Designing a nanobody against a DUF1653 domain-containing protein

The starting design is a nanobody that sets all three CDR loops against its target, a DUF1653 domain-containing protein from Betaproteobacteria. All structures and binding changes here come from a computational model, not from lab measurements.

Target: MLTAPARRFRHYKGGLYELVCEATLEADLSTMIVYRAADGSVWCRPAAVFFELIEVDGVKVQRFTPLD

Starting nanobody, numbered sequentially: EVQLVESGGGLVQPGGSLRLSCAASGFSMNQYLMSWVRQAPGKGLEWIGRIIGAVLIKYNPSLKSLVTISRDNSKNTLYLQMNSLRAEDTATYYCARAPLTAPAGGSYNGSGMDYWGQGTTVTVSS

The two are predicted to dock like this:
């Protein structure tokens, strides 16, 4: 099969996602993270949001935690 | 209290290898863009590569075959491995930090970097 191992992340709600690519948003030059959900759908989010700490029940955790 | 401290520079012979370190304190690399940049004597800044969120790496295409960026998350430390060094690699090497909201193109000219290390000097000479 042609798939190389993709970098994977666990979302704070438990879901697994894999990196598709990094992109630059032409409108404002911001860095975007493009990622795939378990159901195969593809999503896009600013890197600042993708890598941020969030608060869950009073505890700061990464929104997406790298799995390697 | 944000600090970046480079180390590992020195004199090395052509063809040699060297690993530089950038120890970060006062913040976690997980939420930032970190770059390696160098400045040869009498020249401008040259971007080497960067890492986003401590995991996503990109390199200057002209240097990609000569360098490897890595990190040790437990030590909040970034590394630059350099191989097959040449005289033109003589420079002061800096690590720098930028927020992840900084425009993507700023890494090439140092724009958007909010903290810089003091630099570590590499001299490649016979």
């Amino acid at each position: 099969m042609l798939t190389a191992p993709a970098r994977r992340f666990r979302h704070y709600k438990g879901g697994l996602y894999e990196l598709v690519c990094e992109a630059t948003l032409e409108a404002d030059l911001s860095t975007m993270i493009v990622y795939r959900a378990a159901d195969g759908s593809v999503w896009c989010r600013p890197a600042a949001v993708f890598f941020e700490l969030i608060e869950v029940d009073g505890v700061k955790v990464q929104r997406f935690t790298p799995l390697d | 209290e944000v600090q970046l401290v480079e180390s590992g520079g020195g004199l090395v012979q052509p063809g040699g290898s060297l690993r530089l370190s950038c120890a970060a304190s006062g913040f976690s690399m997980n939420q930032y863009l970190m770059s390696w940049v160098r400045q040869a004597p009498g020249k401008g800044l040259e971007w080497i590569g960067r890492i986003i969120g401590a995991v996503l790496i990109k390199y200057n295409p002209s240097l990609k075959s000569l360098v490897t960026i890595s990190r040790d998350n437990s030590k909040n430390t970034l590394y630059l491995q350099m191989n097959s060094l040449r005289a033109e690699d003589t420079a002061t090497y800096y690590c720098a930090r930028a927020p992840l909201t900084a425009p993507a193109g700023g890494s090439y000219n140092g724009s958007g970097m909010d903290y810089w290390g003091q630099g570590t000097t590499v001299t490649v000479s016979s």

The nanobody's I52, V55 and L56 in CDR2 and L100 in CDR3 gather around target F51. Its R50 forms a salt bridge with target E22, while its N30, Q31 and A104 hydrogen-bond to target Q62 and the backbones of target F51 and L29, respectively. All mutations are in the nanobody.

1. Q: G53 grazes target F51, V55 rests against target R7, F9, F51 and P66, and A104 bonds to target L29. What does G53->V + V55->N + A104->G do?

A: It is predicted to bind far worse, with no reliable placement on the target. Crowding, added polarity or a looser CDR3 could each be responsible.

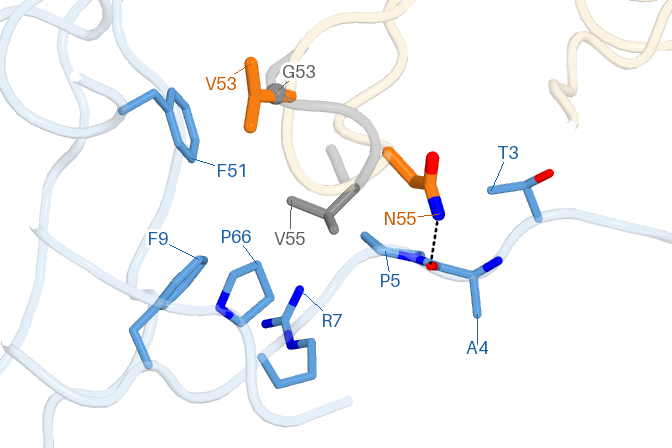
V55->N and G53->V near target R7, F9, F51 and P66, with old side chains gray, new ones orange and target residues blue. Each close-up shows one of several predicted models, with close polar atoms joined by dashes; some don't hold up in repeat predictions, and the text doesn't count them.

2. Q: In CDR3, A104 holds target L29 backbone to backbone, and M113 makes no lasting target contact. How does A104->V + M113->F fare?

A: The modelled interaction gets stronger, and this becomes the working design. V104 keeps the bond and meets target T24, while F113 stays off the interface. Extra packing or indirect loop support may help.

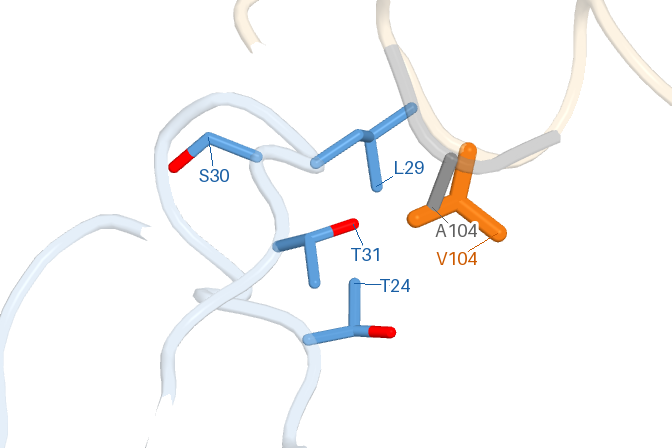
A104->V beside target T24, L29, S30 and T31.

3. Q: L100 lies against target A47, A48 and F51, and V104 against target T24 and L29. What about L100->W + V104->Q?

A: This variant is a much poorer predicted binder. The model cannot dock it convincingly, perhaps because tryptophan is too bulky to sit against the target's helix.

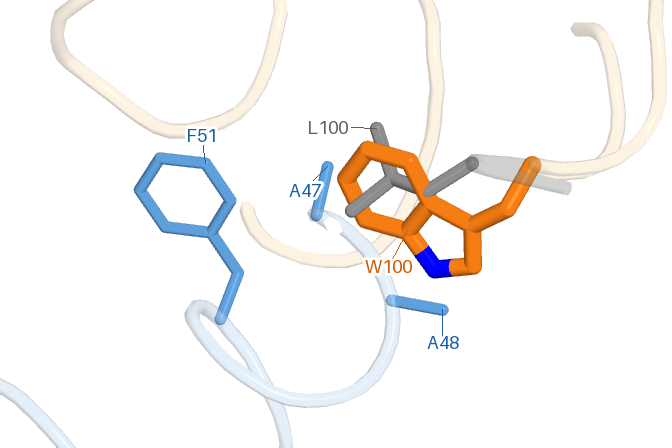
L100->W with target A47, A48 and F51.

4. Q: L56 touches target E22 and F51, while A102 in CDR3 brushes target L29. What follows from L56->M + A102->Y?

A: By the model, binding becomes far less likely, and no dependable pose emerges. Flexible methionine may fit less snugly than leucine, or tyrosine may lack room.

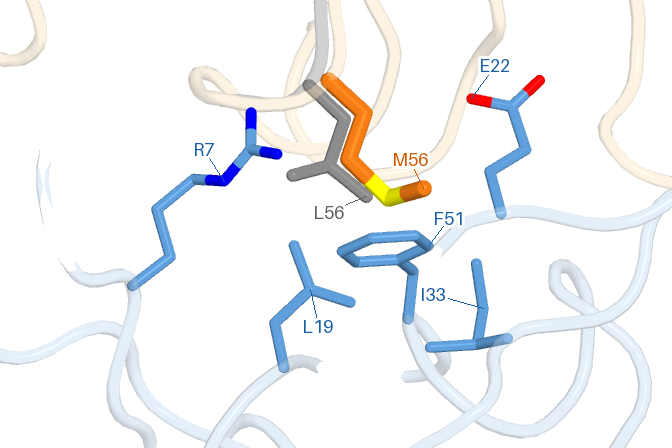
L56->M among target R7, L19, E22, I33 and F51.

5. Q: G53 borders target F51, and V55 covers the patch around target F9. What does G53->V + V55->N do with position 104 left alone?

A: It is far inferior by the score, with no trustworthy placement. The CDR2 pair is thus damaging by itself, plausibly by crowding the loop and putting a polar amide on a greasy surface.

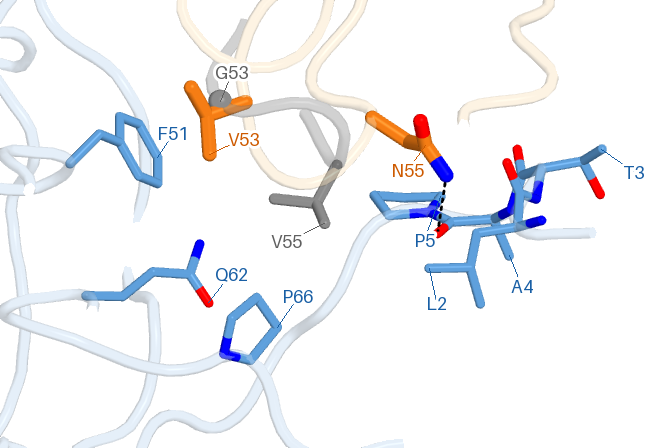
V55->N and G53->V with target P5, F51, Q62 and P66.

6. Q: V104 contacts target T24 and L29, while nearby G106 has no regular partner. How does V104->A + G106->A compare?

A: Predicted binding is about the same, so the working design stays. Alanine here retains both contacts, which makes sense for a hydrogen bond that needs only the backbone.

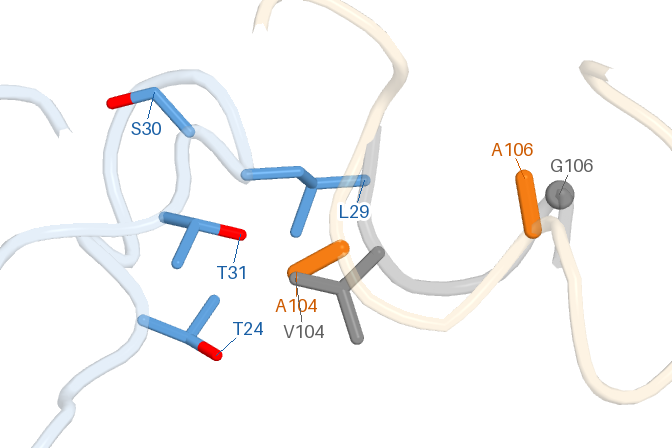
V104->A and G106->A near target T24, L29 and T31.

7. Q: N30 in CDR1 leans on target Q62, and V104 on target T24. What happens with N30->F + V104->N?

A: The modelled interaction gets weaker. F30 still reaches target Q62, but the nanobody's Q31 loses its bond to target F51. N104 holds target L29 but leaves target T24. Either loss could matter.

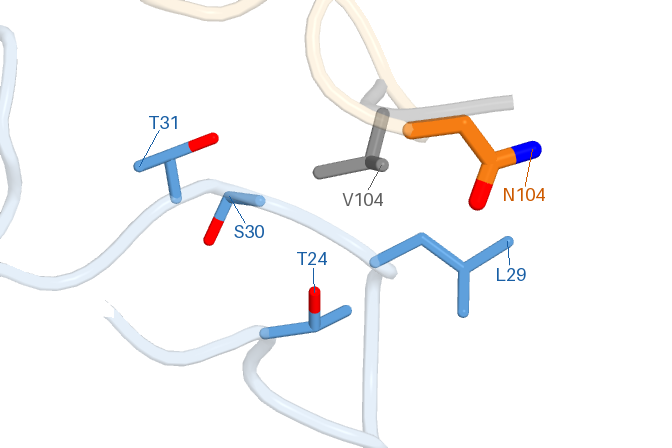
V104->N alongside target T24, L29, S30 and T31.

8. Q: N30 meets target Q62, and R50 in CDR2 pairs with target E22. Where does N30->S + R50->H lead?

A: The variant is predicted to bind much worse and finds no convincing pose. Histidine, shorter than arginine and mostly uncharged, probably cannot sustain the salt bridge, though serine may contribute too.

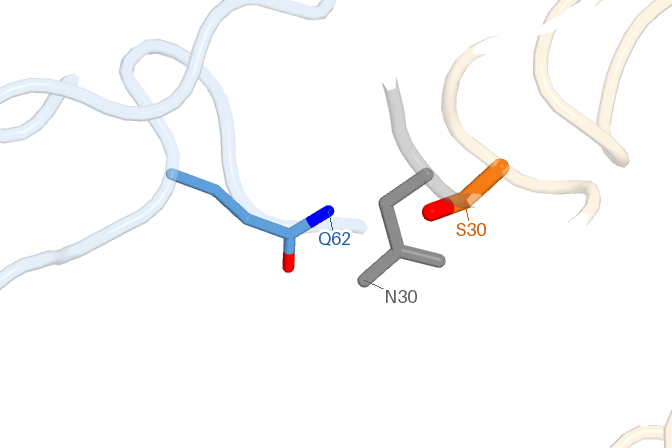
N30->S next to target Q62.

9. Q: I52 sits against target F51, while A54 and G106 lack stable target contacts. What comes of I52->L + A54->G + G106->A?

A: This is a better predicted binder, and all three mutations enter the working design. L52 stays on target F51, G54 and A106 remain uninvolved, and the nanobody's L56 regains a starting contact with target L19. Different branching and a flexible glycine may let CDR2 settle more comfortably.

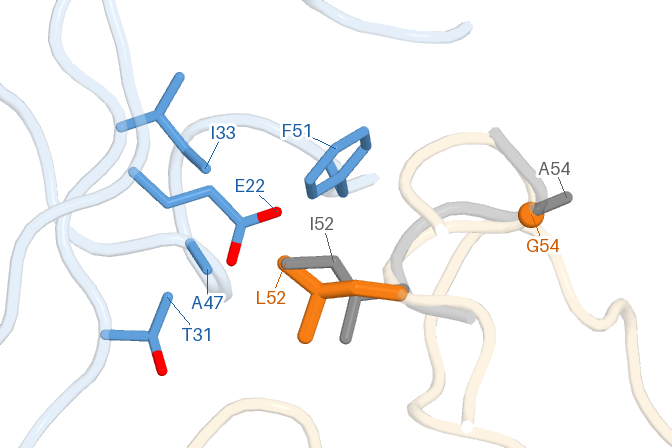
I52->L and A54->G near target E22, T31, I33 and F51.

10. Q: G53, V55 and L100 all border target F51, and V55's backbone now bonds to target R7. What does G53->F + V55->E + L100->M do?

A: The modelled interaction weakens sharply, leaving no credible pose. A large ring replacing glycine and a charge on a hydrophobic patch are both suspects, despite the positive target R7 nearby.

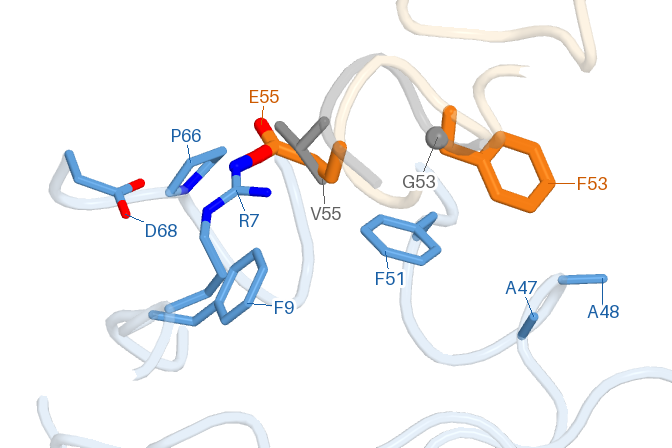
V55->E and G53->F with target R7, F9, F51 and P66.

11. Q: V104's side chain now touches target T24 and T31, while S111 and F113 make no persistent contact. What about V104->A + S111->A + F113->M, all in CDR3?

A: It is inferior by the score. A104 keeps target T24 and L29 but loses target T31. Since alanine is tolerated in variant 6, positions 111 and 113, still off the interface, may matter through loop shape.

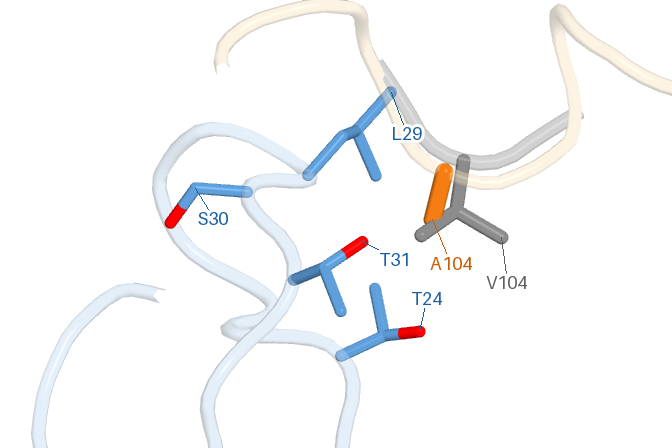
V104->A facing target T24, L29, S30 and T31.

12. Q: G53 skims target F51, and V55 covers target R7, F9, F51 and P66. How does G53->A + V55->L fare?

A: Predicted binding is essentially unchanged, and the mutations are not kept. L55 preserves valine's contacts, A53 rests on target F51, and L52 reaches target T31. Modest hydrophobic growth seems acceptable here.

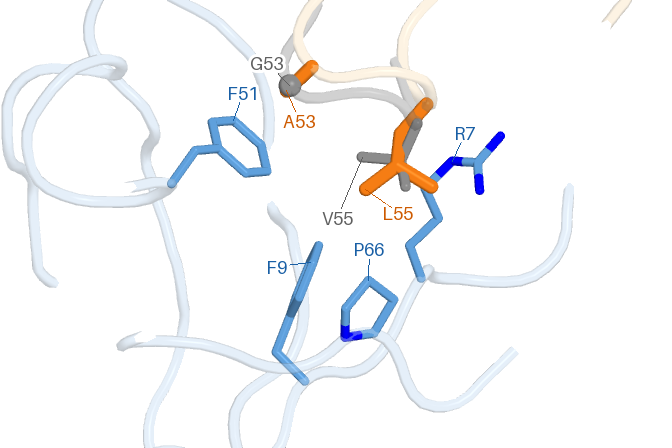
V55->L and G53->A beside target R7, F9, F51 and P66.

13. Q: G53 only just reaches target F51, and A106 has no steady partner. What follows from G53->V + A106->G?

A: The variant is far less likely to bind, by the model. V53 presses on target F51, but the nanobody's V55, L100 and V104 lose target F51, A47 and T24, respectively. Earlier working designs carry G106, so the likelier cause is branched valine wedging the surfaces apart.

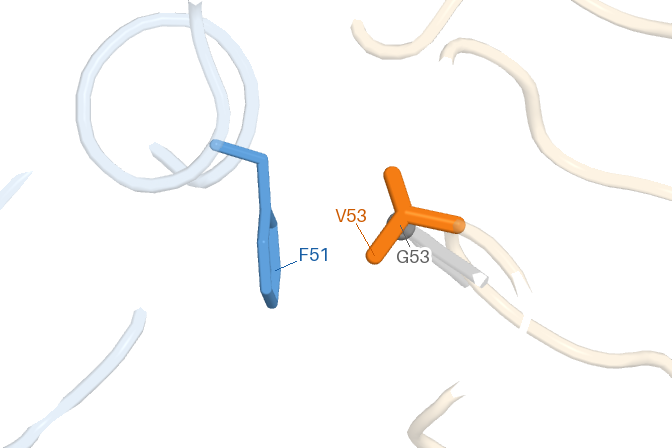
G53->V next to target F51.

14. Q: L52, V55 and L56 share target F51, with L56 also touching target L19 and E22. What happens with L52->F + V55->A + L56->F?

A: Predicted binding is much worse, and the model offers no firm placement. The new rings may overfill the site while alanine leaves a gap.

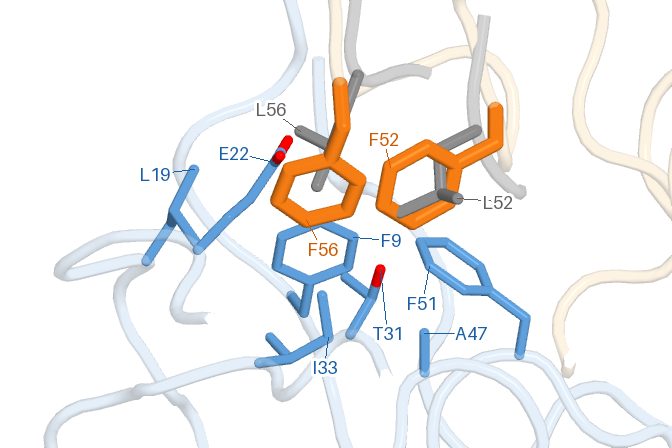
L56->F and L52->F among target F9, L19, E22 and F51.

15. Q: Neither L33 nor M34 in CDR1 consistently touches the target. What does L33->I + M34->I do?

A: It is predicted to bind better and becomes the working design. Both isoleucines stay off the interface. N30 regains its hydrogen bond to target Q62 and L52 meets target T31, while V55 loses its bond to target R7 and L56 leaves target L19. This trade does not clearly explain the gain, which may come from repositioned loops.

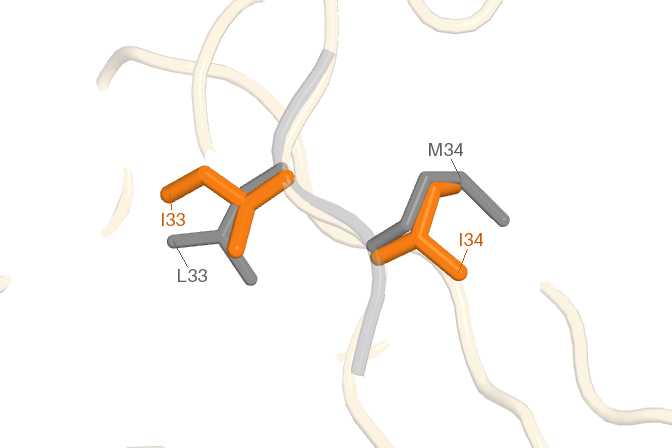
L33->I and M34->I, with no target residue close enough to draw.

16. Q: L52 contacts target T31 and F51, L100 the target's helix, and V104 target T24, L29 and T31. How does L52->I + L100->F + V104->I compare?

A: It is a far poorer predicted binder, without a reliable pose. The starting design accommodates I52, so suspicion falls on the ring at 100, echoing variant 3, although both variants also enlarge position 104.

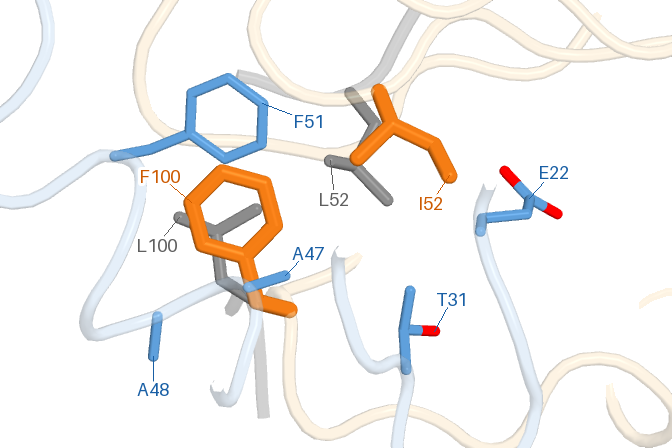
L100->F and L52->I near target T31, A47, A48 and F51.

The best design is variant 15, predicted to bind far better than the start, with a confidently modelled interface. It carries L33->I + M34->I + I52->L + A54->G + A104->V + G106->A + M113->F.

Final sequence: EVQLVESGGGLVQPGGSLRLSCAASGFSMNQYIISWVRQAPGKGLEWIGRILGGVLIKYNPSLKSLVTISRDNSKNTLYLQMNSLRAEDTATYYCARAPLTAPVGASYNGSGFDYWGQGTTVTVSS

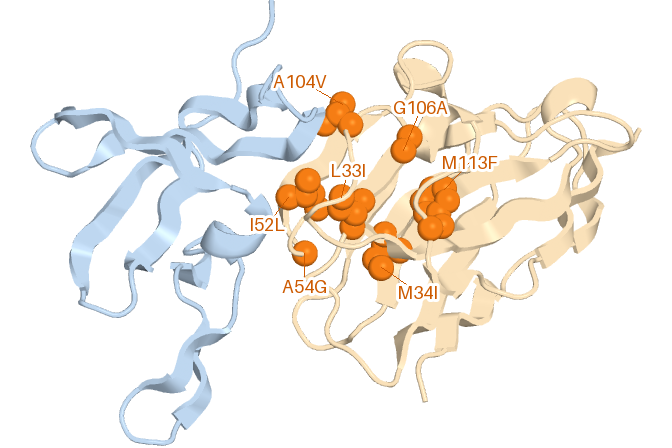
The final complex, with the target pale blue, the nanobody pale orange and side chains that differ from the start as orange spheres.

Against this target, the predictions favor medium-sized aliphatic side chains around target F51: leucine at nanobody positions 52, 56 and 100, valine or leucine at 55, and a small glycine or alanine at 53. Around that core, they favor keeping R50 paired with target E22, and N30 and Q31 hydrogen-bonded to target Q62 and the target F51 backbone. A compact residue such as V104 holds the backbone of target L29 while touching target T24 and T31. Every predicted gain also includes mutations away from the interface, so loop support deserves attention.

The predictions disfavor variants with valine or larger at 53, polar or charged residues at 55 or 104, aromatic rings at 52, 56 or 100, or histidine at 50. Each of those mutations comes with others, so its individual cost remains an inference.